# Designing a minibinder against a Brevibacillus DUF1257 protein

The target is a DUF1257 domain-containing protein from Brevibacillus, possibly a single domain of it. Its site combines an exposed strand edge, a neighboring helix and a loop near the N-terminus.

Target sequence: MSHFTRVPTQITDIEALKLACKRLDLQLLNNDYARGWQGQRILAPYVIRLKGAYDIALTRSGDGAFDLNADWSMGKNLENEVGEKGGRLIQTYGACVTHLVADKLGMNVEETVLDDGRIRFRLYPKTELNERLRY

Starting minibinder, 93 residues: NKEKLRKELLNKIPIQIDQKGGFDKDGNPYLSFKVTVFSPDGKKKEYRIKFKSSDKLPPEEGVEIVTLSELLDFLHDKLEEIKEESVEEMLEQ

In silico complex, binder last:
């Protein structure tokens, strides 16, 4: 068929994925074609439209997680935009999961990037006014 | 007066999460969270939470989850435990 190859991930939540794409300045499309090498295209339920020539087609695996289907071997723009095999997308998705969970808990969150590449989140009560009303 | 004490305790930072995701040295995807939960008595507990890898066995230690909702439930339960422990300790003096 094409040079599209599948990379499995832990991405399951579409809302968090939409936020991750937004944070990376990428467009997430519904029911569209992903561009591949030599003009190849595949239709997918979701497509991450990249700035370069190649896109990522998202399909769900049997366990409900998304697979990233793309021309990973030929698509150098893929690494620049979403990291090796999409690693930056996975990391960013995790950050968005944390923000969504904090919001659902009524918590504010502060994030800091640590020297080893981890992102540290500190979750605390949502209102600054409550801090100033402390006795 | 329990409700007033709960509001005062909620102004502290009860949870810290160190998150990392990407691909390990074997080329497998991972998404993990180290959750630190702070007790009012100065004690802390650390939990390792990993989102399930579709092609891998569960981790040796820690909590394996699949969805955002499971992480939410975990943190909600820990926050409720902190609130109840904190109220009980403050009422005891």
């Amino acid at each position: 068929m094409s040079h599209f190859t599948r990379v499995p991930t832990q991405i399951t939540d579409i809302e968090a994925l939409k936020l991750a794409c937004k944070r990376l300045d990428l467009q997430l499309l519904n029911n569209d074609y992903a561009r591949g090498w030599q003009g190849q295209r595949i239709l997918a339920p979701y497509v991450i439209r990249l700035k370069g020539a190649y896109d990522i087609a998202l399909t769900r695996s049997g366990d409900g997680a998304f697979d990233l289907n793309a021309d990973w071997s030929m698509g150098k723009n893929l690494e620049n935009e979403v990291g090796e095999k999409g690693g930056r997308l996975i990391q960013t998705y995790g950050a968005c999961v944390t923000h969504l969970v904090a919001d659902k808990l009524g918590m504010n969150v502060e994030e800091t990037v640590l020297d080893d590449g981890r992102i540290r989140f500190r979750l605390y009560p949502k209102t600054e006014l409550n801090e100033r009303l402390r006795y | 007066n329990k409700e007033k004490l709960r509001k005062e305790l909620l102004n502290k930072i009860p949870i810290q999460i160190d998150q990392k995701g990407g691909f390990d040295k074997d080329g497998n995807p991972y998404l993990s969270f180290k959750v630190t939960v702070f007790s009012p008595d100065g004690k802390k507990k650390e939990y390792r939470i990993k989102f399930k890898s579709s092609d891998k066995l569960p981790p040796e230690e820690g909590v394996e989850i699949v969805t955002l909702s499971e992480l939410l439930d975990f943190l909600h339960d820990k926050l409720e435990e902190i609130k109840e422990e904190s109220v009980e300790e403050m009422l005891e003096q």

All structures and effects on binding here are computed rather than measured. Each candidate mutates the working design, the best so far. Residues belong to the binder unless labeled as the target's.

## 1. Gln16Glu and Thr67Tyr

It seems from the prediction that Gln16Glu and Thr67Tyr together favor binding. On the first strand, Gln16 only rests against target Arg120, whereas negatively charged Glu16 forms salt bridges with target Arg120 and Arg122. On the fourth strand, Thr67 grazes target Thr12, while the larger tyrosine packs against target Gln10. The pose also shifts, so credit cannot be divided. Both mutations enter the working design.

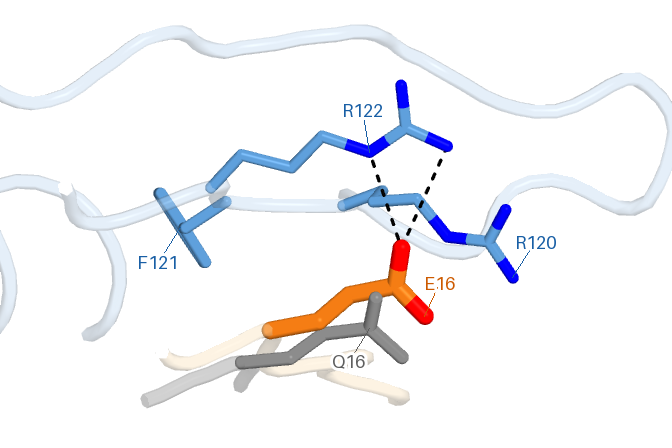
Gln16Glu beside target Arg120 and Arg122, with the old side chain gray, the new one orange and target residues blue. Throughout, dashed lines are the polar contacts of just the one model drawn; the text goes by what most predictions agree on, which may be fewer bonds.

## 2. Leu10Tyr, Ile13Ala, Leu79Met and Glu80Arg

The binder with Leu10Tyr, Ile13Ala, Leu79Met and Glu80Arg is expected to bind less avidly than the working design. On the second helix, Met79 adds target Met107 to leucine's contact with target Leu105, but Arg80 loses glutamate's contact with that same leucine. Position 10 stays peripheral and Ala13 loses a faint contact. These losses, in a shifted pose, may outweigh the gain.

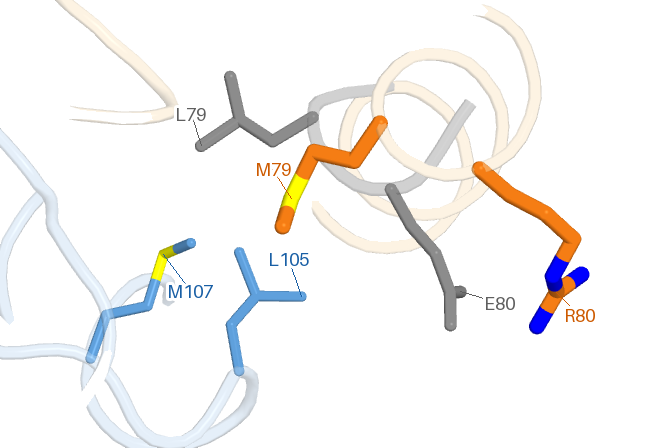
Leu79Met and Glu80Arg near target Leu105 and Met107, with the old binder overlaid on the new pose.

## 3. Phe23Tyr and Lys83Leu

The Phe23Tyr, Lys83Leu variant shows far poorer predicted binding. Phe23, on the first strand, lies against target Glu84, Lys85 and Gly87; tyrosine hydrogen-bonds to the backbone of target Pro8 and Lys85. Position 83 loses only a glancing contact. The binder moves, however, and Gln19 loses its bonds to the target helix backbone, so the new bonds may come at the expense of existing ones.

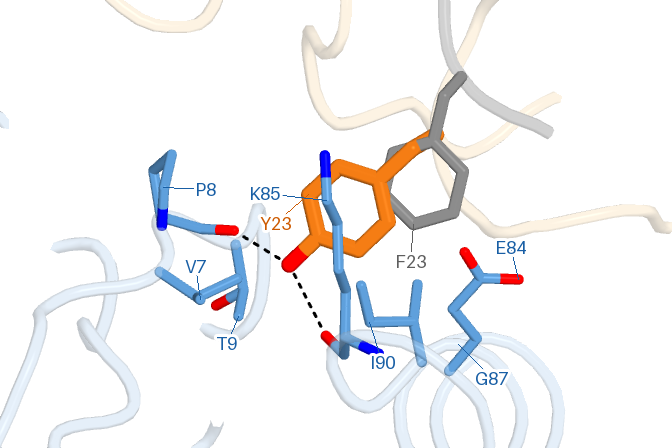
Phe23Tyr among target Pro8, Glu84, Lys85 and Gly87.

## 4. Ile15Gln and Gln19Tyr

Bearing Ile15Gln and Gln19Tyr, the binder is predicted to bind much less strongly. Both positions keep their backbone pairing with the target strand, but Gln15 loses isoleucine's packing against target Met107. Tyr19 lacks glutamine's hydrogen bonds to the backbone of target Gln91 and Ala95, and its ring may be too bulky between the target's helix and strand.

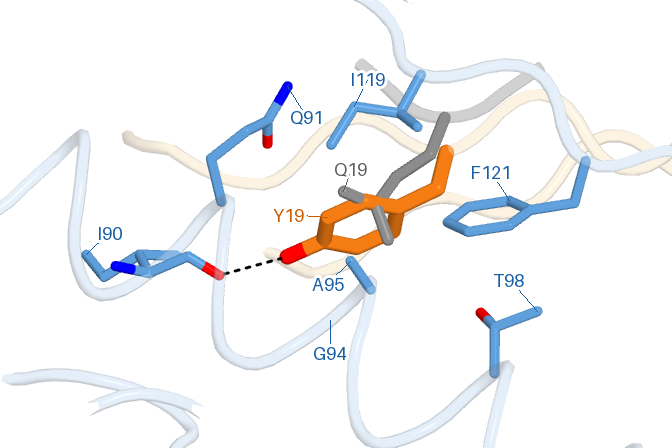
Gln19Tyr among target Gln91, Gly94, Ala95 and Phe121.

## 5. Ser53His and Leu68Thr

Ser53His and Leu68Thr render the binder less potent in the prediction. Ser53, in a loop, and Leu68, on the second helix, each hydrogen-bond through their backbones to target Gln10. His53 packs against target Pro8 instead, and Thr68 makes no lasting contact. A looser grip on this target loop is a plausible cause.

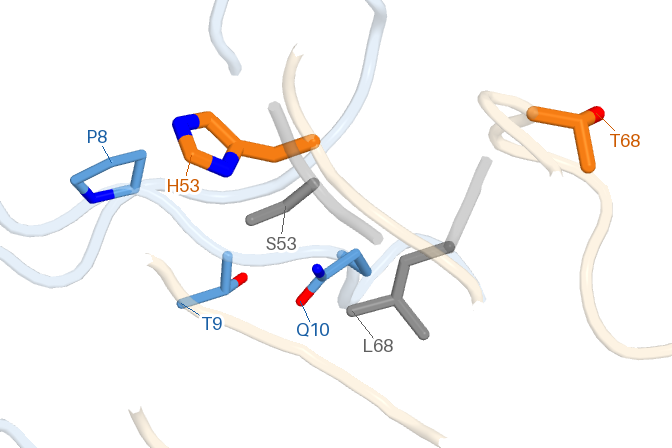
Ser53His and Leu68Thr near target Pro8, Thr9 and Gln10.

## 6. Glu16Tyr, Asp18Phe, Ser69Thr and Leu72Ile

Glu16Tyr, Asp18Phe, Ser69Thr and Leu72Ile appear, as modeled, strongly unfavorable to binding. The two rings lie against target Arg118, Arg120 and Arg122, but cannot form the acids' salt bridges. Thr69 also loses serine's hydrogen bonds to target Gln10. Ile72 keeps its contact with target Val97 and adds others, apparently without compensating for the lost polar interactions.

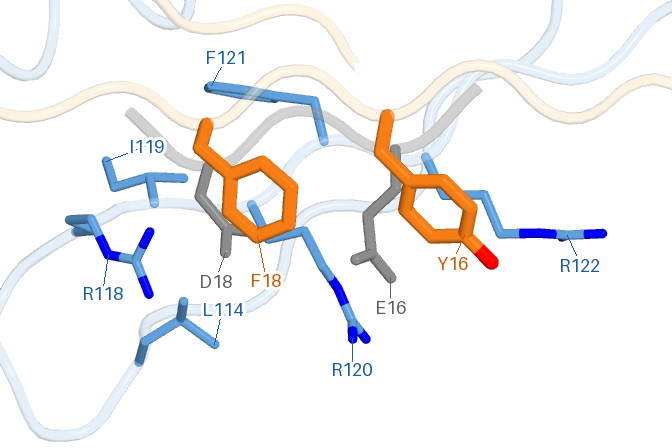
Glu16Tyr and Asp18Phe facing target Arg118, Arg120 and Arg122.

## 7. Asp18Ala and Gln19Phe

With Asp18Ala and Gln19Phe, the binder should bind far less avidly, according to the prediction. No reliable pose emerges, so new contacts cannot be read. Chemically, alanine cannot keep the salt bridges to target Arg118 and Arg120, and phenylalanine's ring cannot replace glutamine's hydrogen bonds.

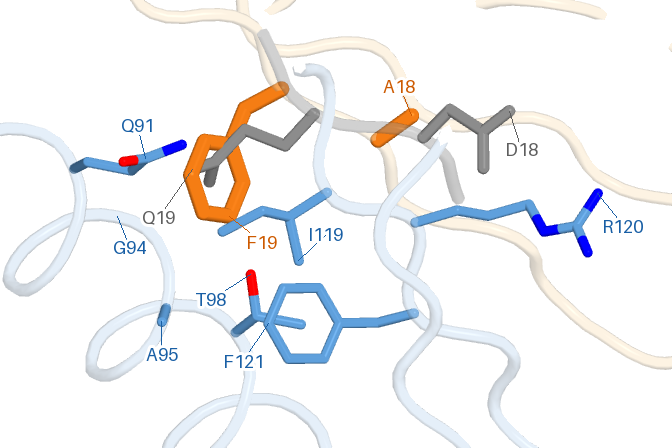
Asp18Ala and Gln19Phe near target Gln91, Ala95 and Arg120.

## 8. Glu16Arg, Asp18Tyr, Gly27Ala and Tyr67Ala

The Glu16Arg, Asp18Tyr, Gly27Ala, Tyr67Ala variant shows much poorer computed binding. Arg16 and Tyr18 still touch the target's arginine patch, but the salt bridges vanish and a positive charge now faces it. Ala67 gives up the packing against target Gln10, position 27 remains marginal, and the pose shifts. Lost charge pairing is again a likely contributor.

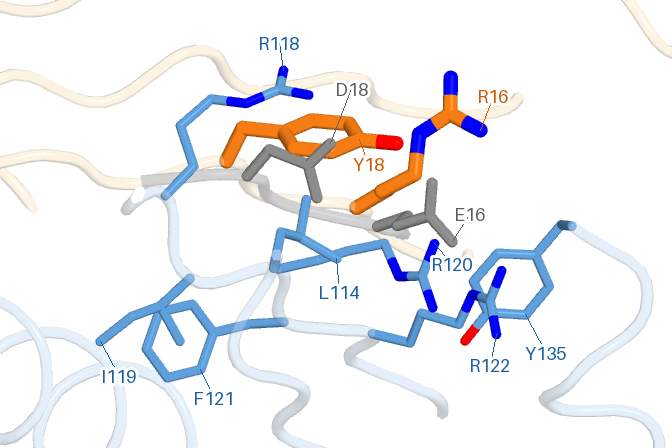
Glu16Arg and Asp18Tyr opposite target Arg118, Arg120 and Arg122.

## 9. Ile17Glu, Asp18Ser, Phe23Leu and Pro29Val

Carrying Ile17Glu, Asp18Ser, Phe23Leu and Pro29Val, the binder is expected to bind far less strongly. Glu17 gains a hydrogen bond to target Thr98, but loses target Leu123 and places a charge beside nonpolar target Phe121, which is probably costly. Ser18 forms no salt bridges, and Leu23 and Val29 each cover less of the target.

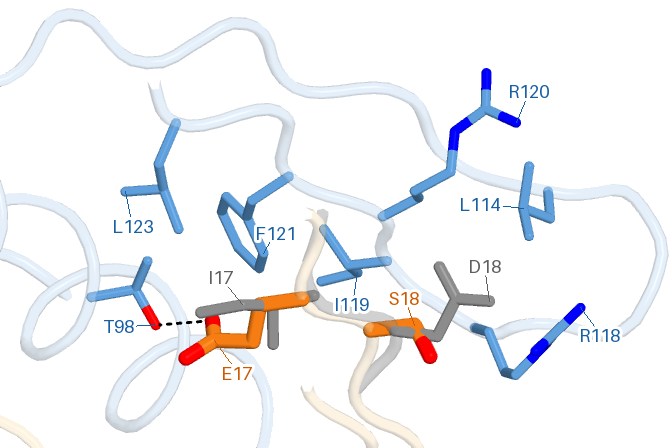
Ile17Glu and Asp18Ser near target Thr98, Arg118, Phe121 and Leu123.

## 10. Gly21Leu, Leu72Arg, His76Tyr and Lys83Met

Gly21Leu, Leu72Arg, His76Tyr and Lys83Met render the binder more potent in the model. Leu21 packs against target Gly87 and Gln91, where glycine hardly reaches. Arg72 keeps leucine's contact with target Val97, adds target Leu100, and forms salt bridges with target Asp13 and Glu15; its long stem and charged tip seem suited to this mixed surface. Tyr76 covers target Val101, Lys104 and Leu105 as histidine does, and Met83 stays peripheral. No mutation is isolated, and all four join the working design.

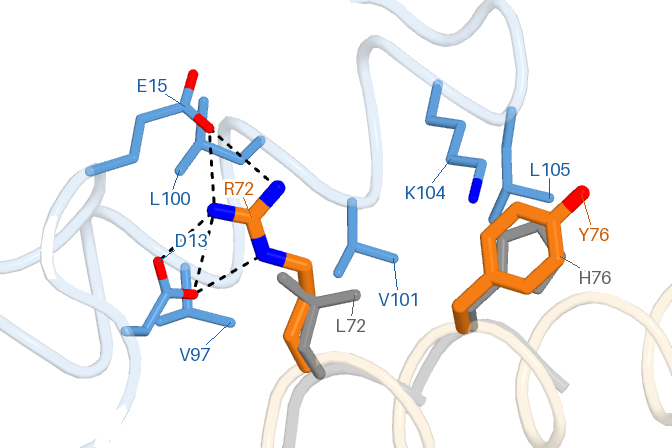
Leu72Arg and His76Tyr against target Asp13, Glu15, Val97 and Val101.

## 11. Ile17Leu, Phe23Leu, Pro29Lys and Leu75Arg

Ile17Leu, Phe23Leu, Pro29Lys and Leu75Arg seem highly unfavorable to predicted binding. Leu17 keeps isoleucine's contacts, while Leu23 leaves target Glu84. In a shifted pose, Lys29 pairs with that glutamate and Arg75 with target Asp13. Yet position 75 loses target Thr98 and sets a charged side chain against target Val101, perhaps costing more than the salt bridges return.

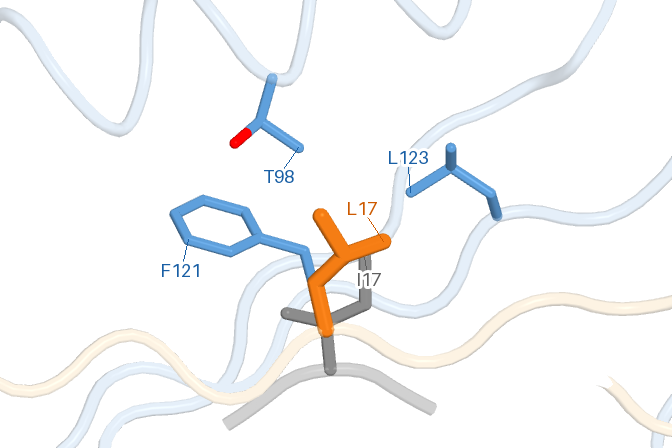
Ile17Leu beside target Thr98, Phe121 and Leu123.

## 12. Leu10Val and Leu21Gln

The binder with Leu10Val and Leu21Gln is expected to bind about as avidly as the working design, which is retained. Position 10 only brushes target Pro125 either way. Gln21 packs against target Gly87 and Gln91 as leucine does, suggesting that this position need not be hydrophobic.

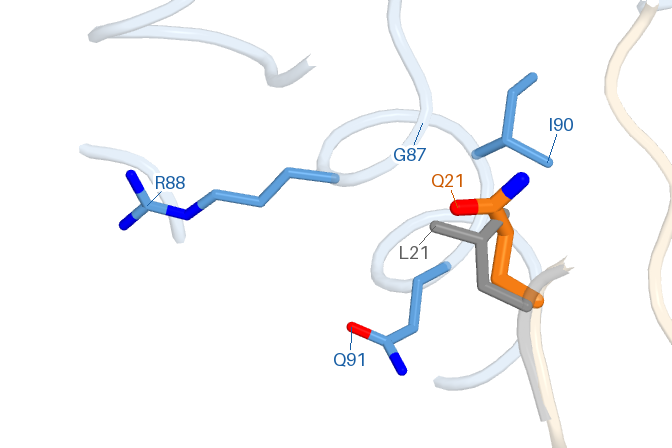
Leu21Gln beside target Gly87 and Gln91.

## 13. Ser53Thr and Ser54Thr

The Ser53Thr, Ser54Thr variant shows essentially unchanged predicted binding and is not carried forward. Thr53 stays against target Thr9 but loses serine's hydrogen bond to the backbone of target Pro8, while Thr54 gains packing on that proline. The small changes may cancel.

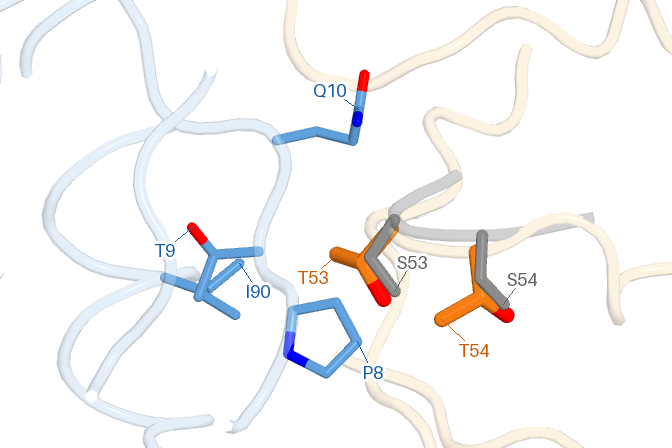
Ser53Thr and Ser54Thr beside target Pro8 and Thr9.

## 14. Asn11Lys, Gln19Leu, Tyr30Phe and Arg72Gly

Bearing Asn11Lys, Gln19Leu, Tyr30Phe and Arg72Gly, the binder binds with about the same computed strength, so the working design stays. Position 11 still touches target Pro125, and position 30 remains out of contact. Leu19 trades glutamine's side-chain hydrogen bonds for packing against target Gln91 and Ala95, suggesting that fit matters more here than polarity. Gly72 loses both salt bridges, so they may be dispensable, or offset by the other changes.

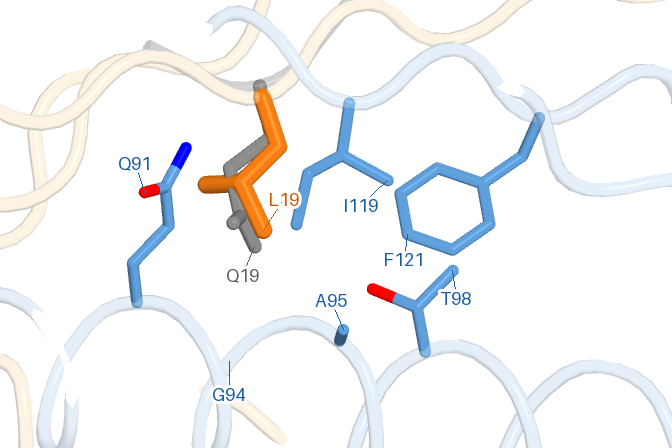
Gln19Leu among target Gln91, Gly94, Ala95 and Phe121.

## 15. Glu16Arg, Ile17Val, Phe23His and Leu71Phe

Glu16Arg, Ile17Val, Phe23His and Leu71Phe leave predicted potency about the same, and are not adopted. Arg16 exchanges salt bridges for a like charge near target Arg120, and Val17 loses target Leu123. Possibly in compensation, His23 adds a hydrogen bond to the backbone of target Glu84, and Phe71 adds target Gly94 to its contacts. Asp18 survives here, hinting that it is the more important acid.

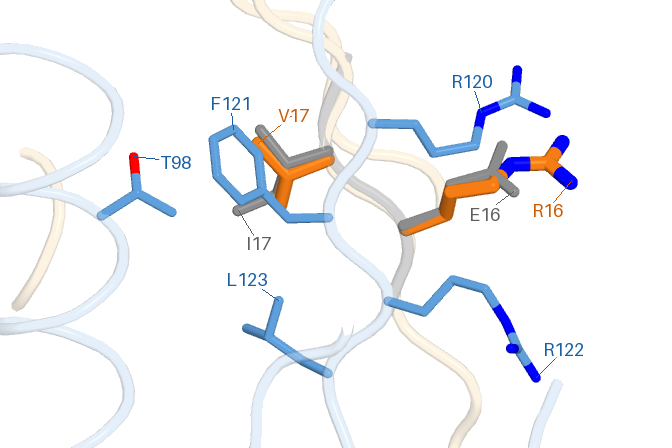
Glu16Arg and Ile17Val near target Arg120, Phe121 and Leu123.

## 16. Arg72Lys and Tyr76Leu

Arg72Lys and Tyr76Leu seem roughly inconsequential for predicted binding, and the working design stands. Lys72 retains target Asp13 and Val97 but loses target Glu15 and Leu100. Leu76 covers the same residues as tyrosine, so a ring appears unnecessary there.

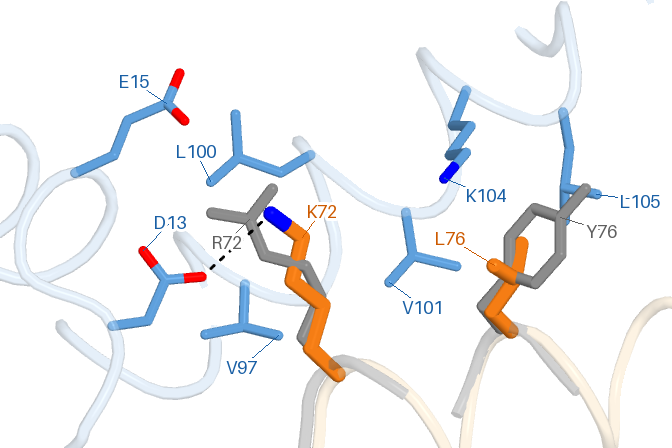
Arg72Lys and Tyr76Leu against target Asp13, Val97, Val101 and Leu105.

## 17. Ile17Leu, Asp26Arg, Arg72Tyr and Leu79Trp

With Ile17Leu, Asp26Arg, Arg72Tyr and Leu79Trp, the binder is expected to bind less avidly. Leu17 preserves its contacts, but Arg26 loses a backbone hydrogen bond to target Lys85. Tyr72 leaves the acidic pair for target Lys104 and Leu105, and Trp79 moves from target Leu105 to Leu133. Since glycine is tolerated at 72, displacement of the helix by bulky rings is a likelier explanation than lost charge alone.

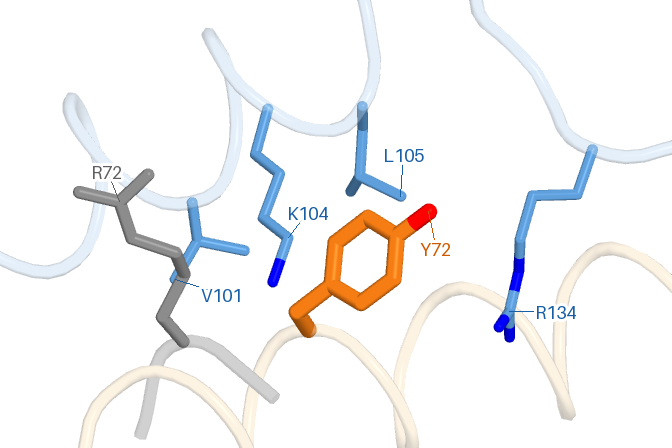
Arg72Tyr near target Lys104 and Leu105, with the old binder overlaid on the new pose.

## 18. Leu31Gln, Tyr67Ile, Leu75Arg and Tyr76Phe

The Leu31Gln, Tyr67Ile, Leu75Arg, Tyr76Phe variant shows far poorer modeled binding. Gln31 still meets target Ile90, but the pose shifts, Ile67 leaves target Gln10, and positions 75 and 76 lose their hold on the target helix. Arginine at 75 is again a suspect, though it is never tested alone.

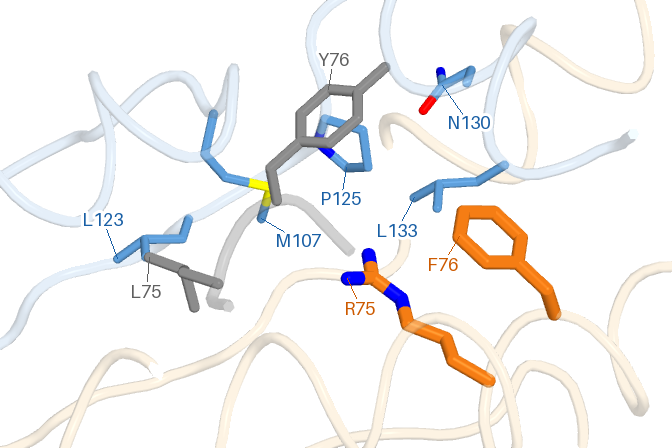
Leu75Arg and Tyr76Phe with target Met107, Leu123 and Pro125, the old binder overlaid on the new pose.

## What this target wants

The best design is candidate 10, carrying Gln16Glu, Gly21Leu, Thr67Tyr, Leu72Arg, His76Tyr and Lys83Met. It has a confidently modeled interface and is predicted to bind better than the start.

Final sequence: NKEKLRKELLNKIPIEIDQKLGFDKDGNPYLSFKVTVFSPDGKKKEYRIKFKSSDKLPPEEGVEIVYLSELRDFLYDKLEEIMEESVEEMLEQ

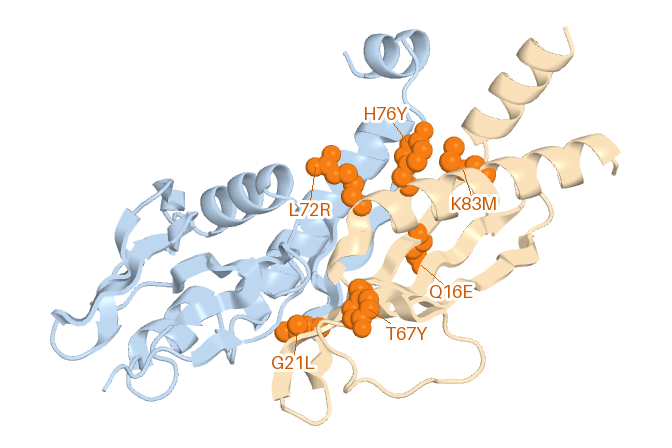
The final complex, with the target pale blue, the binder pale orange and side chains changed from the start as orange spheres.

The predictions favor a strand whose positions 15, 17 and 19 pair with the backbone of target Leu123, Phe121 and Ile119. They favor isoleucine or valine at 17, glutamine or leucine at 19, and aspartate at 18 facing target Arg118 and Arg120. Glutamate at 16 complements the same patch but appears replaceable. Position 21 accepts leucine or glutamine, and 23 phenylalanine or histidine.

Against the target helix, they favor nonpolar packing from Leu71, Leu75 and Leu79, with tyrosine or leucine at 76. Arginine or lysine at 72 reaches target Asp13 but seems optional. Tyr67, Ser69 and a small residue at 53 hold the loop around target Gln10.

Although mutations always come in groups, the predictions consistently disfavor candidates that replace Asp18 or Tyr67, put a ring at 19, or place arginine at 75. New polar contacts appear to be a poor trade when they pull the binder away from its existing ones.